# Editing a minibinder against a FaeA/PapI family regulator

The target is a FaeA/PapI family transcriptional regulator from Escherichia.

Target sequence: MWKEENTGADICERILLWMVHQRFQYGKIFLRIQNIASAMNMTAREVREYLDILLLSGAVGCTPFSPGASELWFITESVSDFICSGRADECDL

Starting binder: SPFSLFDFLKAVDRKIIIKLKKFLYESFKSAYRRFEGGEGEESSEEQDKKEKVKALIPILEGMLKRLSD

Here is the predicted structure of the unmutated complex.
């Protein structure tokens, strides 16, 4: 279900930004894949392909598969540490 | 609301957006280096994901360069 390369980078960013927002604005550490999919206006199957890419990169994690349980996804400590860094020189792009 | 949360975050927290783009760029580069160090048999699905990570690196780099202008 992979889209154009430029679109894929934007989708990965949108997913991660939304998850960051949920964590820091609303305190939601664990997110159901159905909620992520709804926020992205995608099916769970579609959004899962991008979540797998983010997982492989180390940006997100997920709970182990369990029959009858919803997949729960979360930003990793690497992301939260990077976002919460207070050094001003990290924002000079 | 009239804006998605994604659009709201982009409008309000540009600093976080820039940090996140930089994080994605560095994390994808780091993951790709790990792929090259891990030689072994992989499913076609795993290989496809690694190729997608590789393809996104230059795109993320270009996005960051445009932000620095």
């Amino acid at each position: 279900m992979w889209k154009e390369e430029n679109t894929g980078a934007d989708i990965c960013e949108r997913i991660l930004l939304w998850m960051v927002h949920q964590r820091f604005q609303y305190g939601k550490i664990f997110l159901r894949i159905q909620n992520i999919a709804s926020a992205m206006n995608m099916t769970a199957r579609e959004v899962r392909e991008y979540l797998d890419i983010l997982l492989l990169s180390g940006a997100v994690g997920c709970t182990p598969f369990s029959p009858g349980a919803s997949e729960l996804w979360f930003i990793t400590e690497s992301v939260s540490d990077f976002i919460c860094s207070g050094r001003a020189d990290e924002c000079d792009l | 609301s009239p804006f998605s949360l994604f659009d709201f975050l982009k409008a309000v927290d540009r600093k976080i957006i820039i940090k996140l783009k930089k994080f994605l760029y560095e994390s994808f580069k780091s993951a790709y280096r790990r792929f090259e160090g891990g030689e072994g048999e992989e499913s076609s699905e795993e290989q496809d994901k690694k190729e997608k990570v590789k393809a996104l690196i230059p795109i993320l780099e270009g996005m960051l360069k445009r932000l620095s202008d």

The structures and binding effects below are all computed estimates, and only experiments could confirm them.

## Around the target's Glu13, Ile53 and Phe82

The first mutant changed binder lysine 21 to leucine, and the modelled interaction got weaker. Lys21, in the second helix, had rested against the target's Glu13 and formed a salt bridge with it. Leucine still touched Glu13 but had no charge to pair with it, which probably explains the loss. The starting design stayed.

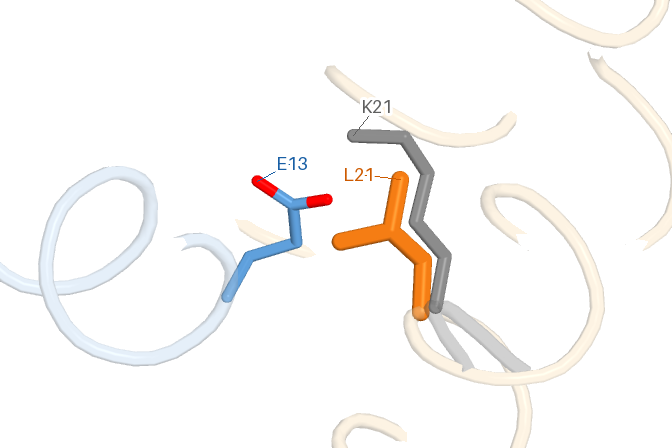
Lysine 21 to leucine beside target Glu13, with the old side chain gray, the new one orange and target residues blue. In every panel, a dashed line is a polar contact in that particular model; the text follows the consensus of the predictions, so the two can differ.

Changing lysine 52 to methionine, in the binder's third helix, was also predicted to bind worse. Lysine had lain against the target's Trp2 and Ile53, while methionine kept only Ile53. Lysine's chain and charged tip can suit an aromatic face, so losing Trp2 may have mattered.

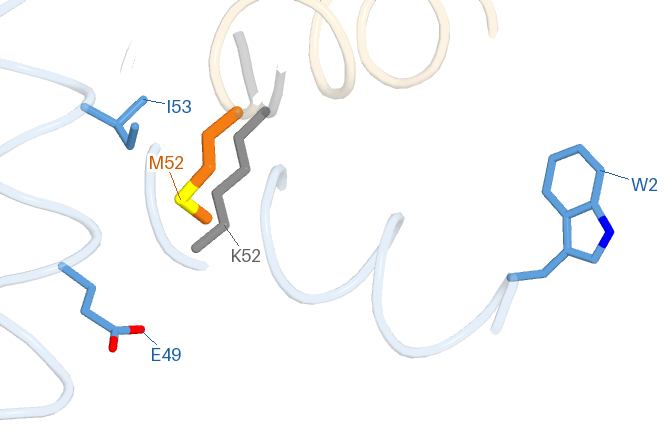
Lysine 52 to methionine, with target Trp2, Glu49 and Ile53.

Phenylalanine 6 to lysine, lysine 22 to isoleucine and leucine 24 to asparagine were together strongly disfavored by the calculation. The mutant had no reliable placement on the target. Previously, binder Phe6 had leaned on the target's Arg14, Lys22 had grazed Phe82 and Leu93, and Leu24 had sat against Glu13 and Leu16. A polar asparagine beside Leu16 is a plausible problem, but the edits cannot be separated.

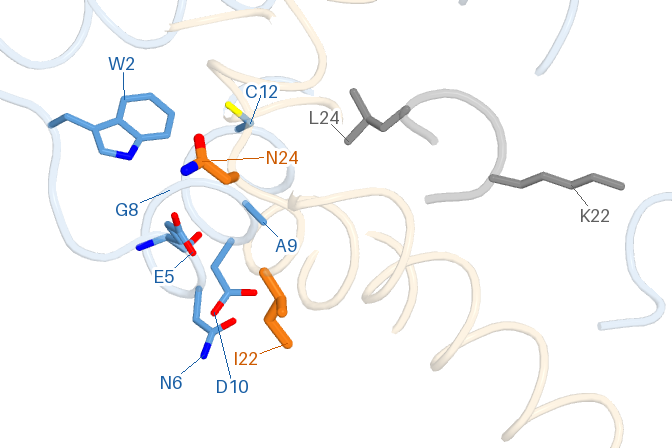
Leucine 24 to asparagine and lysine 22 to isoleucine, laid onto the earlier design's pose, with target residues including Trp2, Ala9 and Cys12.

The next mutant combined phenylalanine 6 to leucine, lysine 19 to glutamate and leucine 60 to isoleucine, and was expected to reduce affinity. Binder Lys19 had contacted the target's Phe82 and Cys91 and hydrogen-bonded to the backbone of Ile83. Glutamate, which cannot donate such a bond, kept only Phe82. Leu6 lost the Arg14 contact, while position 60 still just brushed target Ala9. The binder also shifted, and its Leu20 came away from Ile83, so the cost may have been shared.

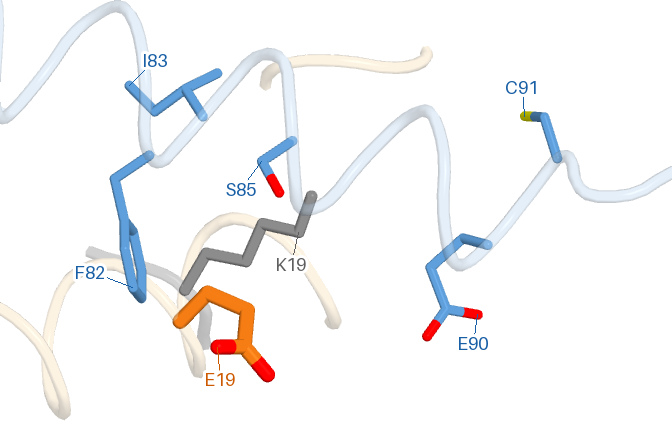
Lysine 19 to glutamate, with target Phe82, Ile83, Ser85, Glu90 and Cys91.

## The binder's third helix

With lysine 49 to glutamate alone, the modelled interaction got much weaker. Binder Lys49 had lain across the target's Asp52 and Ile53, forming a salt bridge with Asp52. After the edit, no dependable bound arrangement emerged. The likely reason is that reversing the charge turned attraction into repulsion, at an aspartate that already had the binder's Glu45 nearby.

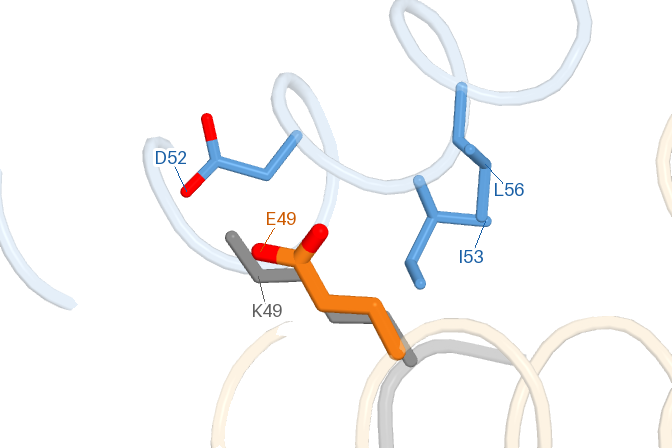
Lysine 49 to glutamate, with target Asp52, Ile53 and Leu56.

A mutant carrying lysine 15 to tryptophan, lysine 52 to glutamine and isoleucine 59 to valine was predicted to bind worse. In the second helix, Trp15 traded lysine's faint contact with target Cys91 for a place against Arg87. Val59 kept the contacts with target Glu5 and Asn6. Gln52, like methionine before it, held Ile53 but lost Trp2, a suggestive repeat that does not isolate the cause.

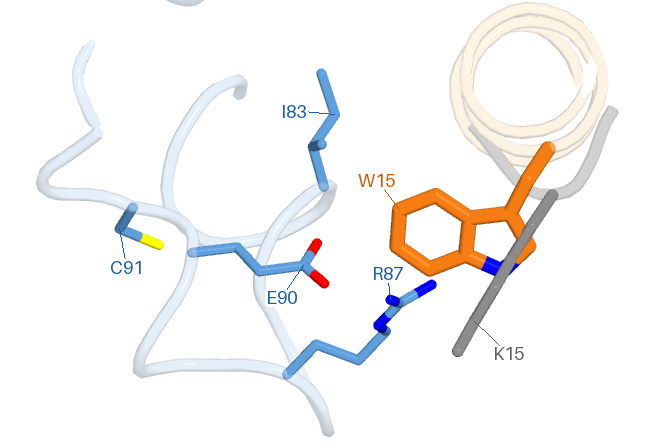
Lysine 15 to tryptophan, with target Ile83, Arg87, Glu90 and Cys91.

## The second helix and its aromatic side chains

Leucine 5 to aspartate, leucine 24 to isoleucine and serine 27 to asparagine were jointly expected to reduce affinity sharply. Binder Leu5 had touched the target's Trp18, Leu24 had met Glu13 and Leu16, and Ser27 had sat against Ser57. The mutant could not be positioned with any certainty. Charge beside a tryptophan, a branch close to the helix backbone or extra bulk near Ser57 could each have contributed.

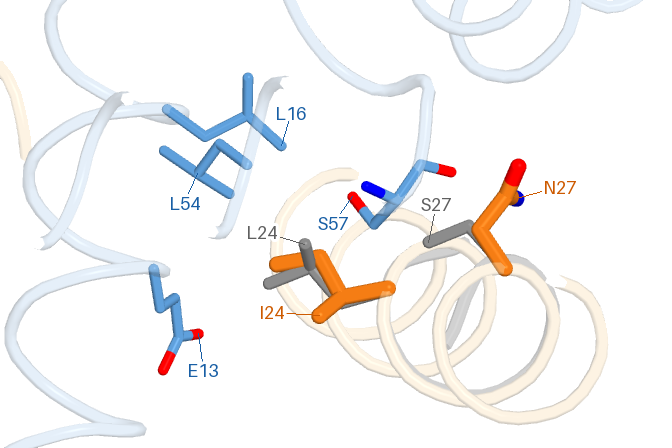
Leucine 24 to isoleucine and serine 27 to asparagine, with target Glu13, Leu16, Leu54 and Ser57.

For phenylalanine 23 to asparagine, arginine 34 to lysine and phenylalanine 35 to tyrosine, the modelled interaction again got far weaker, with no credible complex. Binder Phe23 had filled a pocket lined by the target's Ala59, Ser78, Val79 and Phe82. Arg34 had hydrogen-bonded to the backbone of target Leu56, and Phe35 had rested on that leucine. Small, polar asparagine would leave much of the pocket empty, making it the leading suspect, though it was not tested alone.

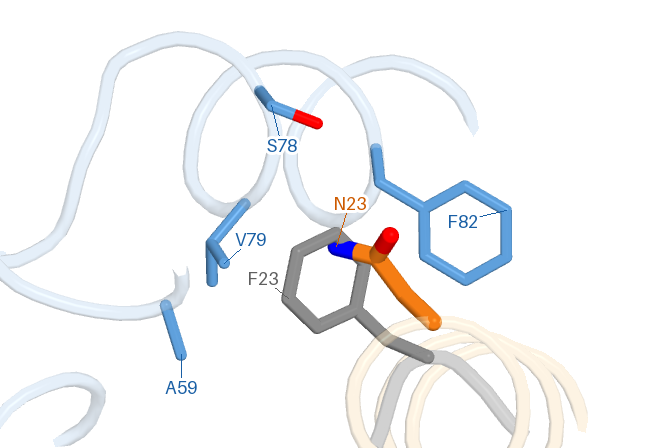
Phenylalanine 23 to asparagine, with target Ala59, Ser78, Val79 and Phe82.

Leucine 9 to proline, aspartate 13 to proline and phenylalanine 23 to tyrosine gave a mutant that was predicted to bind better. Binder Tyr23 kept the ring's pocket contacts and added a hydrogen bond to the target's Ser78, a natural fit for a greasy pocket with a polar spot. Pro9 gave up leucine's contact with target Leu17, position 13 remained off the interface, and binder Phe8 gained Trp18. Tyrosine offers the clearest explanation, but the prolines may have helped by stiffening the N-terminal segment. All three edits were carried forward in the best design so far.

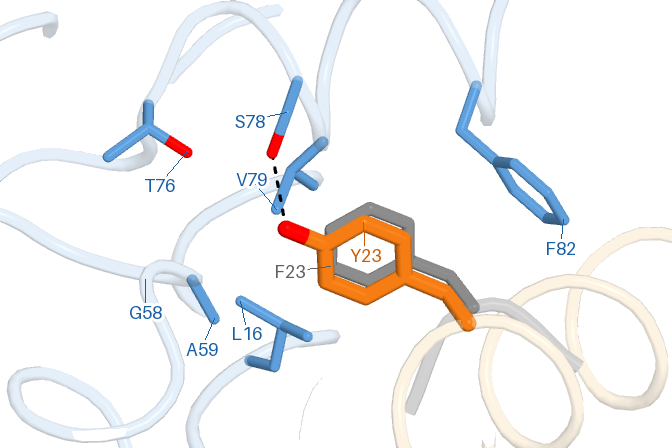
Phenylalanine 23 to tyrosine, with target residues including Ala59, Ser78, Val79 and Phe82.

On that background, phenylalanine 35 to valine was disfavored by the calculation. The binder's ring had covered the target's Leu56, which the shorter valine hardly reached. Hydrophobic character without enough length was apparently insufficient, and Phe35 stayed.

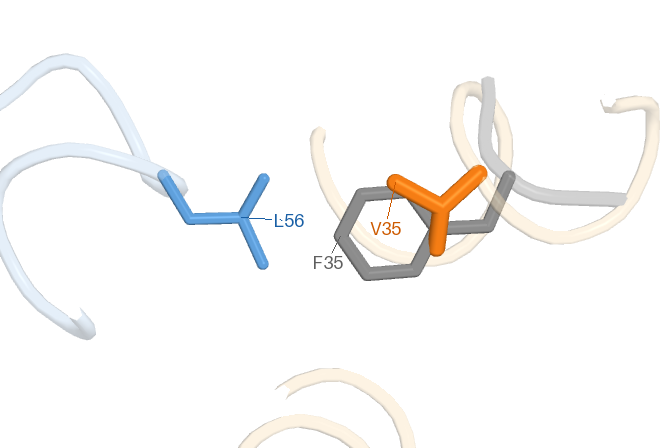
Phenylalanine 35 to valine, beside target Leu56.

## The binder's N-terminal segment

Phenylalanine 8 to alanine, phenylalanine 35 to leucine and lysine 50 to phenylalanine left predicted affinity about the same as in the best design so far. Binder Phe8, in the first helix, had touched the target's Leu17, Trp18 and His21, whereas alanine met Tyr26. Leu35 maintained the contact with target Leu56, consistent with a need for reach, and position 50 still only skimmed that residue. New contacts from binder Phe6 to Ala39, Val12 to His21 and Lys22 to Phe82 may have offset any losses. The edits were not kept.

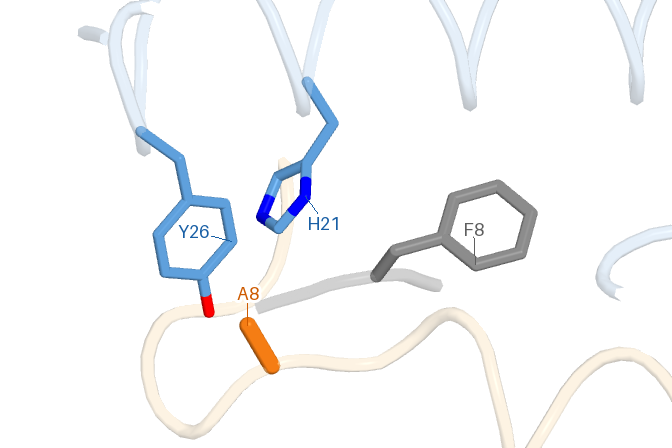
Phenylalanine 8 to alanine, with the old binder laid onto the new pose and target His21 and Tyr26 drawn.

Changing phenylalanine 3 to arginine made no real difference to the modelled interaction and was not adopted. This binder loop residue had only grazed the target's Gln25, and arginine found no consistent partner, so little seemed at stake. Elsewhere, binder Lys22 gained Phe82 and Tyr23 gained Leu16, while Val53 lost the target's Ile53.

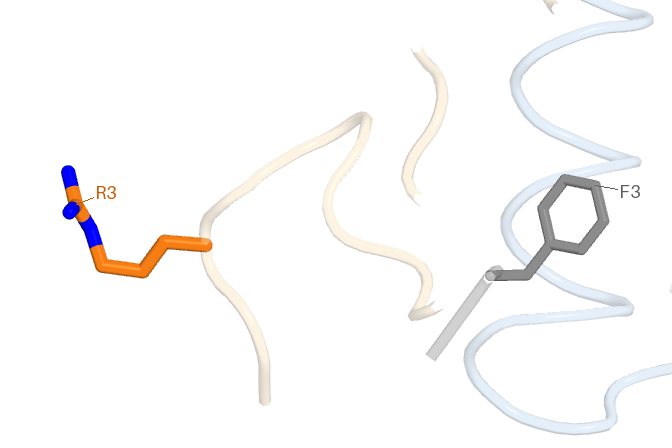
Phenylalanine 3 to arginine, with the old binder laid onto the new pose and no target residue near enough to draw.

Phenylalanine 8 to methionine was neither favored nor disfavored by the calculation. The binder's methionine made no lasting contact where the ring had met the target's Leu17, Trp18 and His21. That patch therefore seemed to contribute less than its appearance suggested.

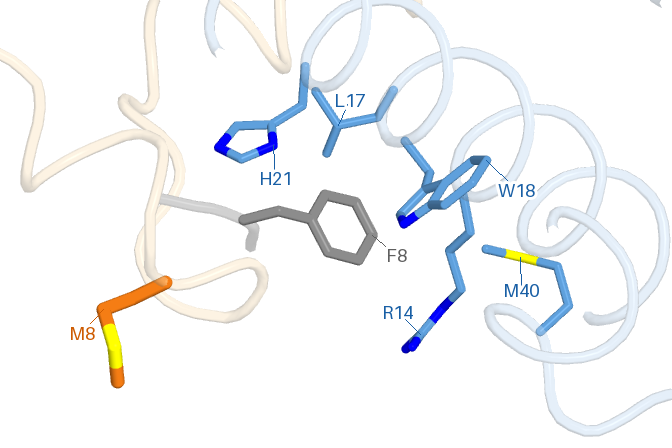
Phenylalanine 8 to methionine, with target residues including Leu17, Trp18 and His21.

The mutant with phenylalanine 8 to leucine was predicted to bind about equally well. Leucine retained the target's Trp18 and His21 but lost Leu17, and binder Tyr23 picked up Leu16. Since keeping part of the patch did no better than leaving it, position 8 looked tolerant. Phe8 remained.

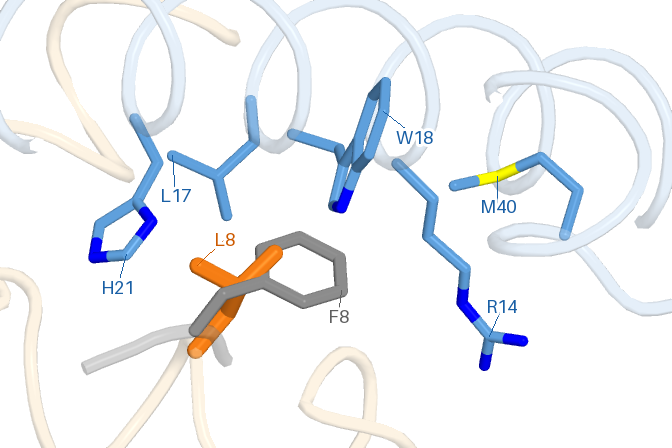
Phenylalanine 8 to leucine, with target residues including Leu17, Trp18 and His21.

## The chain ends and the central contacts

Leucine 67 to alanine, near the end of the binder's third helix, was expected to enhance affinity. Neither side chain made steady contact with the target. Binder Tyr23 gained target Leu16, but that had also happened in mutants with no predicted benefit, so the contacts do not explain this result. Ala67 was carried forward in the best design so far.

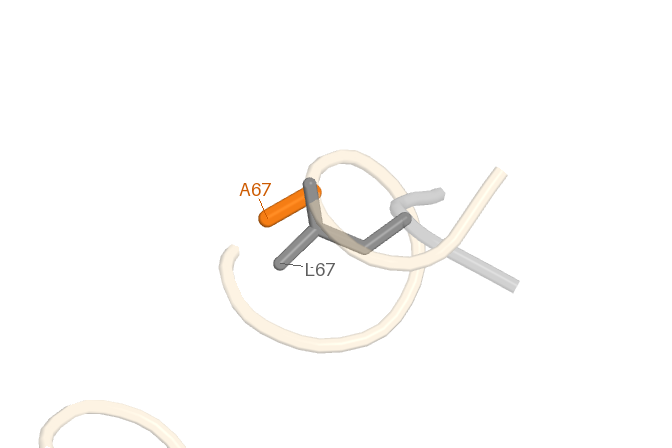
Leucine 67 to alanine, with the old binder laid onto the new pose and no target residue close enough to show.

When lysine 19 to tryptophan, phenylalanine 35 to valine and lysine 49 to tryptophan were combined, the mutant was predicted to bind far worse. Its position on the target became uncertain. The edits removed the binder lysines that had bonded to the target's Ile83 backbone and Asp52, along with the ring on Leu56. Val35 had already been disfavored alone, and bulky, uncharged tryptophans probably added to the damage.

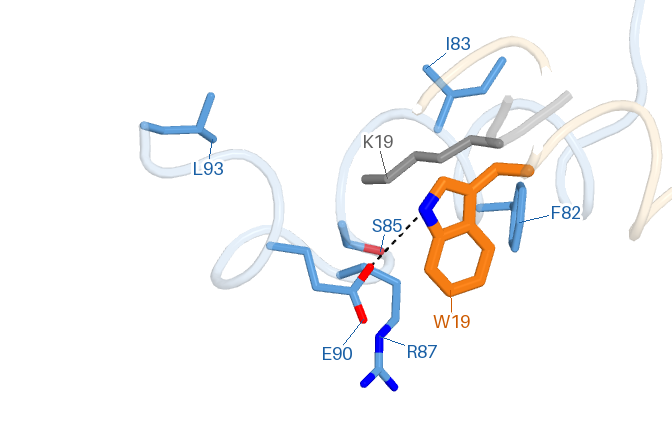
Lysine 19 to tryptophan, with target residues including Phe82, Ile83 and Glu90.

With leucine 5 to proline, the modelled interaction was essentially unchanged. In this binder loop, leucine had by then only brushed the target's Trp18 and Ala39, while proline settled against Ala39. Binder Lys19 also gained packing with Ile83 and a salt bridge to Glu90. These additions brought no clear predicted benefit, and the edit was left out.

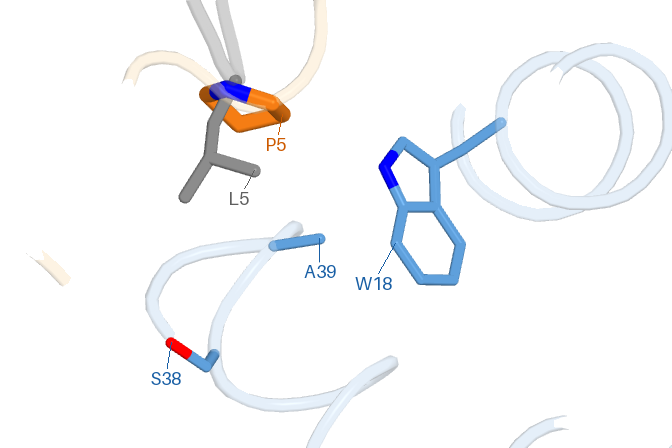
Leucine 5 to proline, with target Trp18, Ser38 and Ala39.

Lysine 19 to leucine, leucine 24 to isoleucine and phenylalanine 28 to tryptophan were heavily disfavored by the calculation, leaving no trustworthy bound model. Binder Leu19 could not supply lysine's hydrogen bond to the target's Ile83 backbone. Ile24 altered the shape facing Glu13 and Leu16, and Trp28 enlarged the ring that had fitted against Ile53 and Ser57. Any of these could have been responsible.

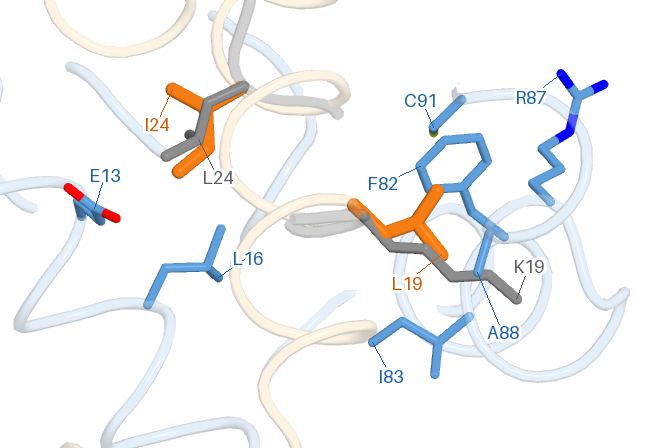
Lysine 19 to leucine and leucine 24 to isoleucine, with target residues including Glu13, Leu16, Phe82 and Ile83.

## The interface as a whole

The best design overall carried leucine 9 to proline, aspartate 13 to proline, phenylalanine 23 to tyrosine and leucine 67 to alanine. It was predicted to bind far better than the starting design, and its interface was modelled with confidence.

Final binder: SPFSLFDFPKAVPRKIIIKLKKYLYESFKSAYRRFEGGEGEESSEEQDKKEKVKALIPILEGMLKRASD

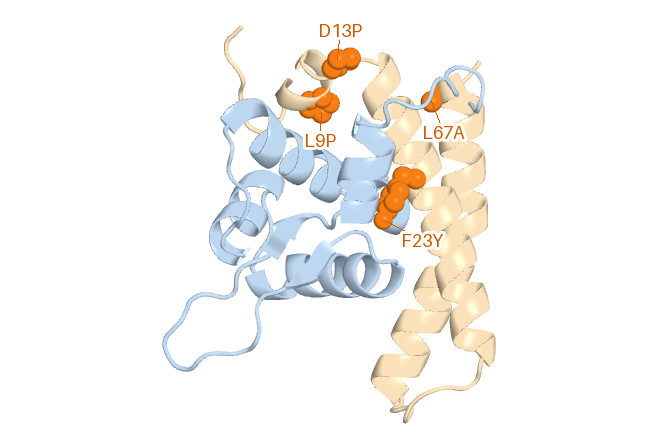
The final complex, with the target pale blue, the binder pale orange and side chains that differ from the start as orange spheres.

The predictions favor a hydrophobic center on the binder's second helix. Position 23 suits an aromatic ring against the target's Leu16, Ala59, Val79 and Phe82, where the final tyrosine hydrogen-bonded to Ser78 and the Gly58 backbone. Binder Leu20 and Leu24 covered the area around target Leu16, and Phe28 met Ile53 and Ser57. Position 35 appears to need a hydrophobic side chain long enough to reach target Leu56. From the third helix, binder Leu56, Ile59, Leu60 and Met63 gathered around target Ala9.

Around that center, the predictions favor binder lysines at 21 for the target's Glu13, at 49 for Asp52 and, on evidence from combined edits only, at 19 for the Ile83 backbone. Lysine was also preferred at binder position 52, although its Trp2 contact was absent from the final model. Positions 3 and 8 tolerated the changes tried, and proline was acceptable at 5.

The clearest things to avoid are a negative charge facing target Asp52, an uncharged replacement for binder Lys21 and a short side chain at 35. With less certainty, since those edits came in groups, the predictions also argue against a small polar residue at 23 and against replacing Leu24.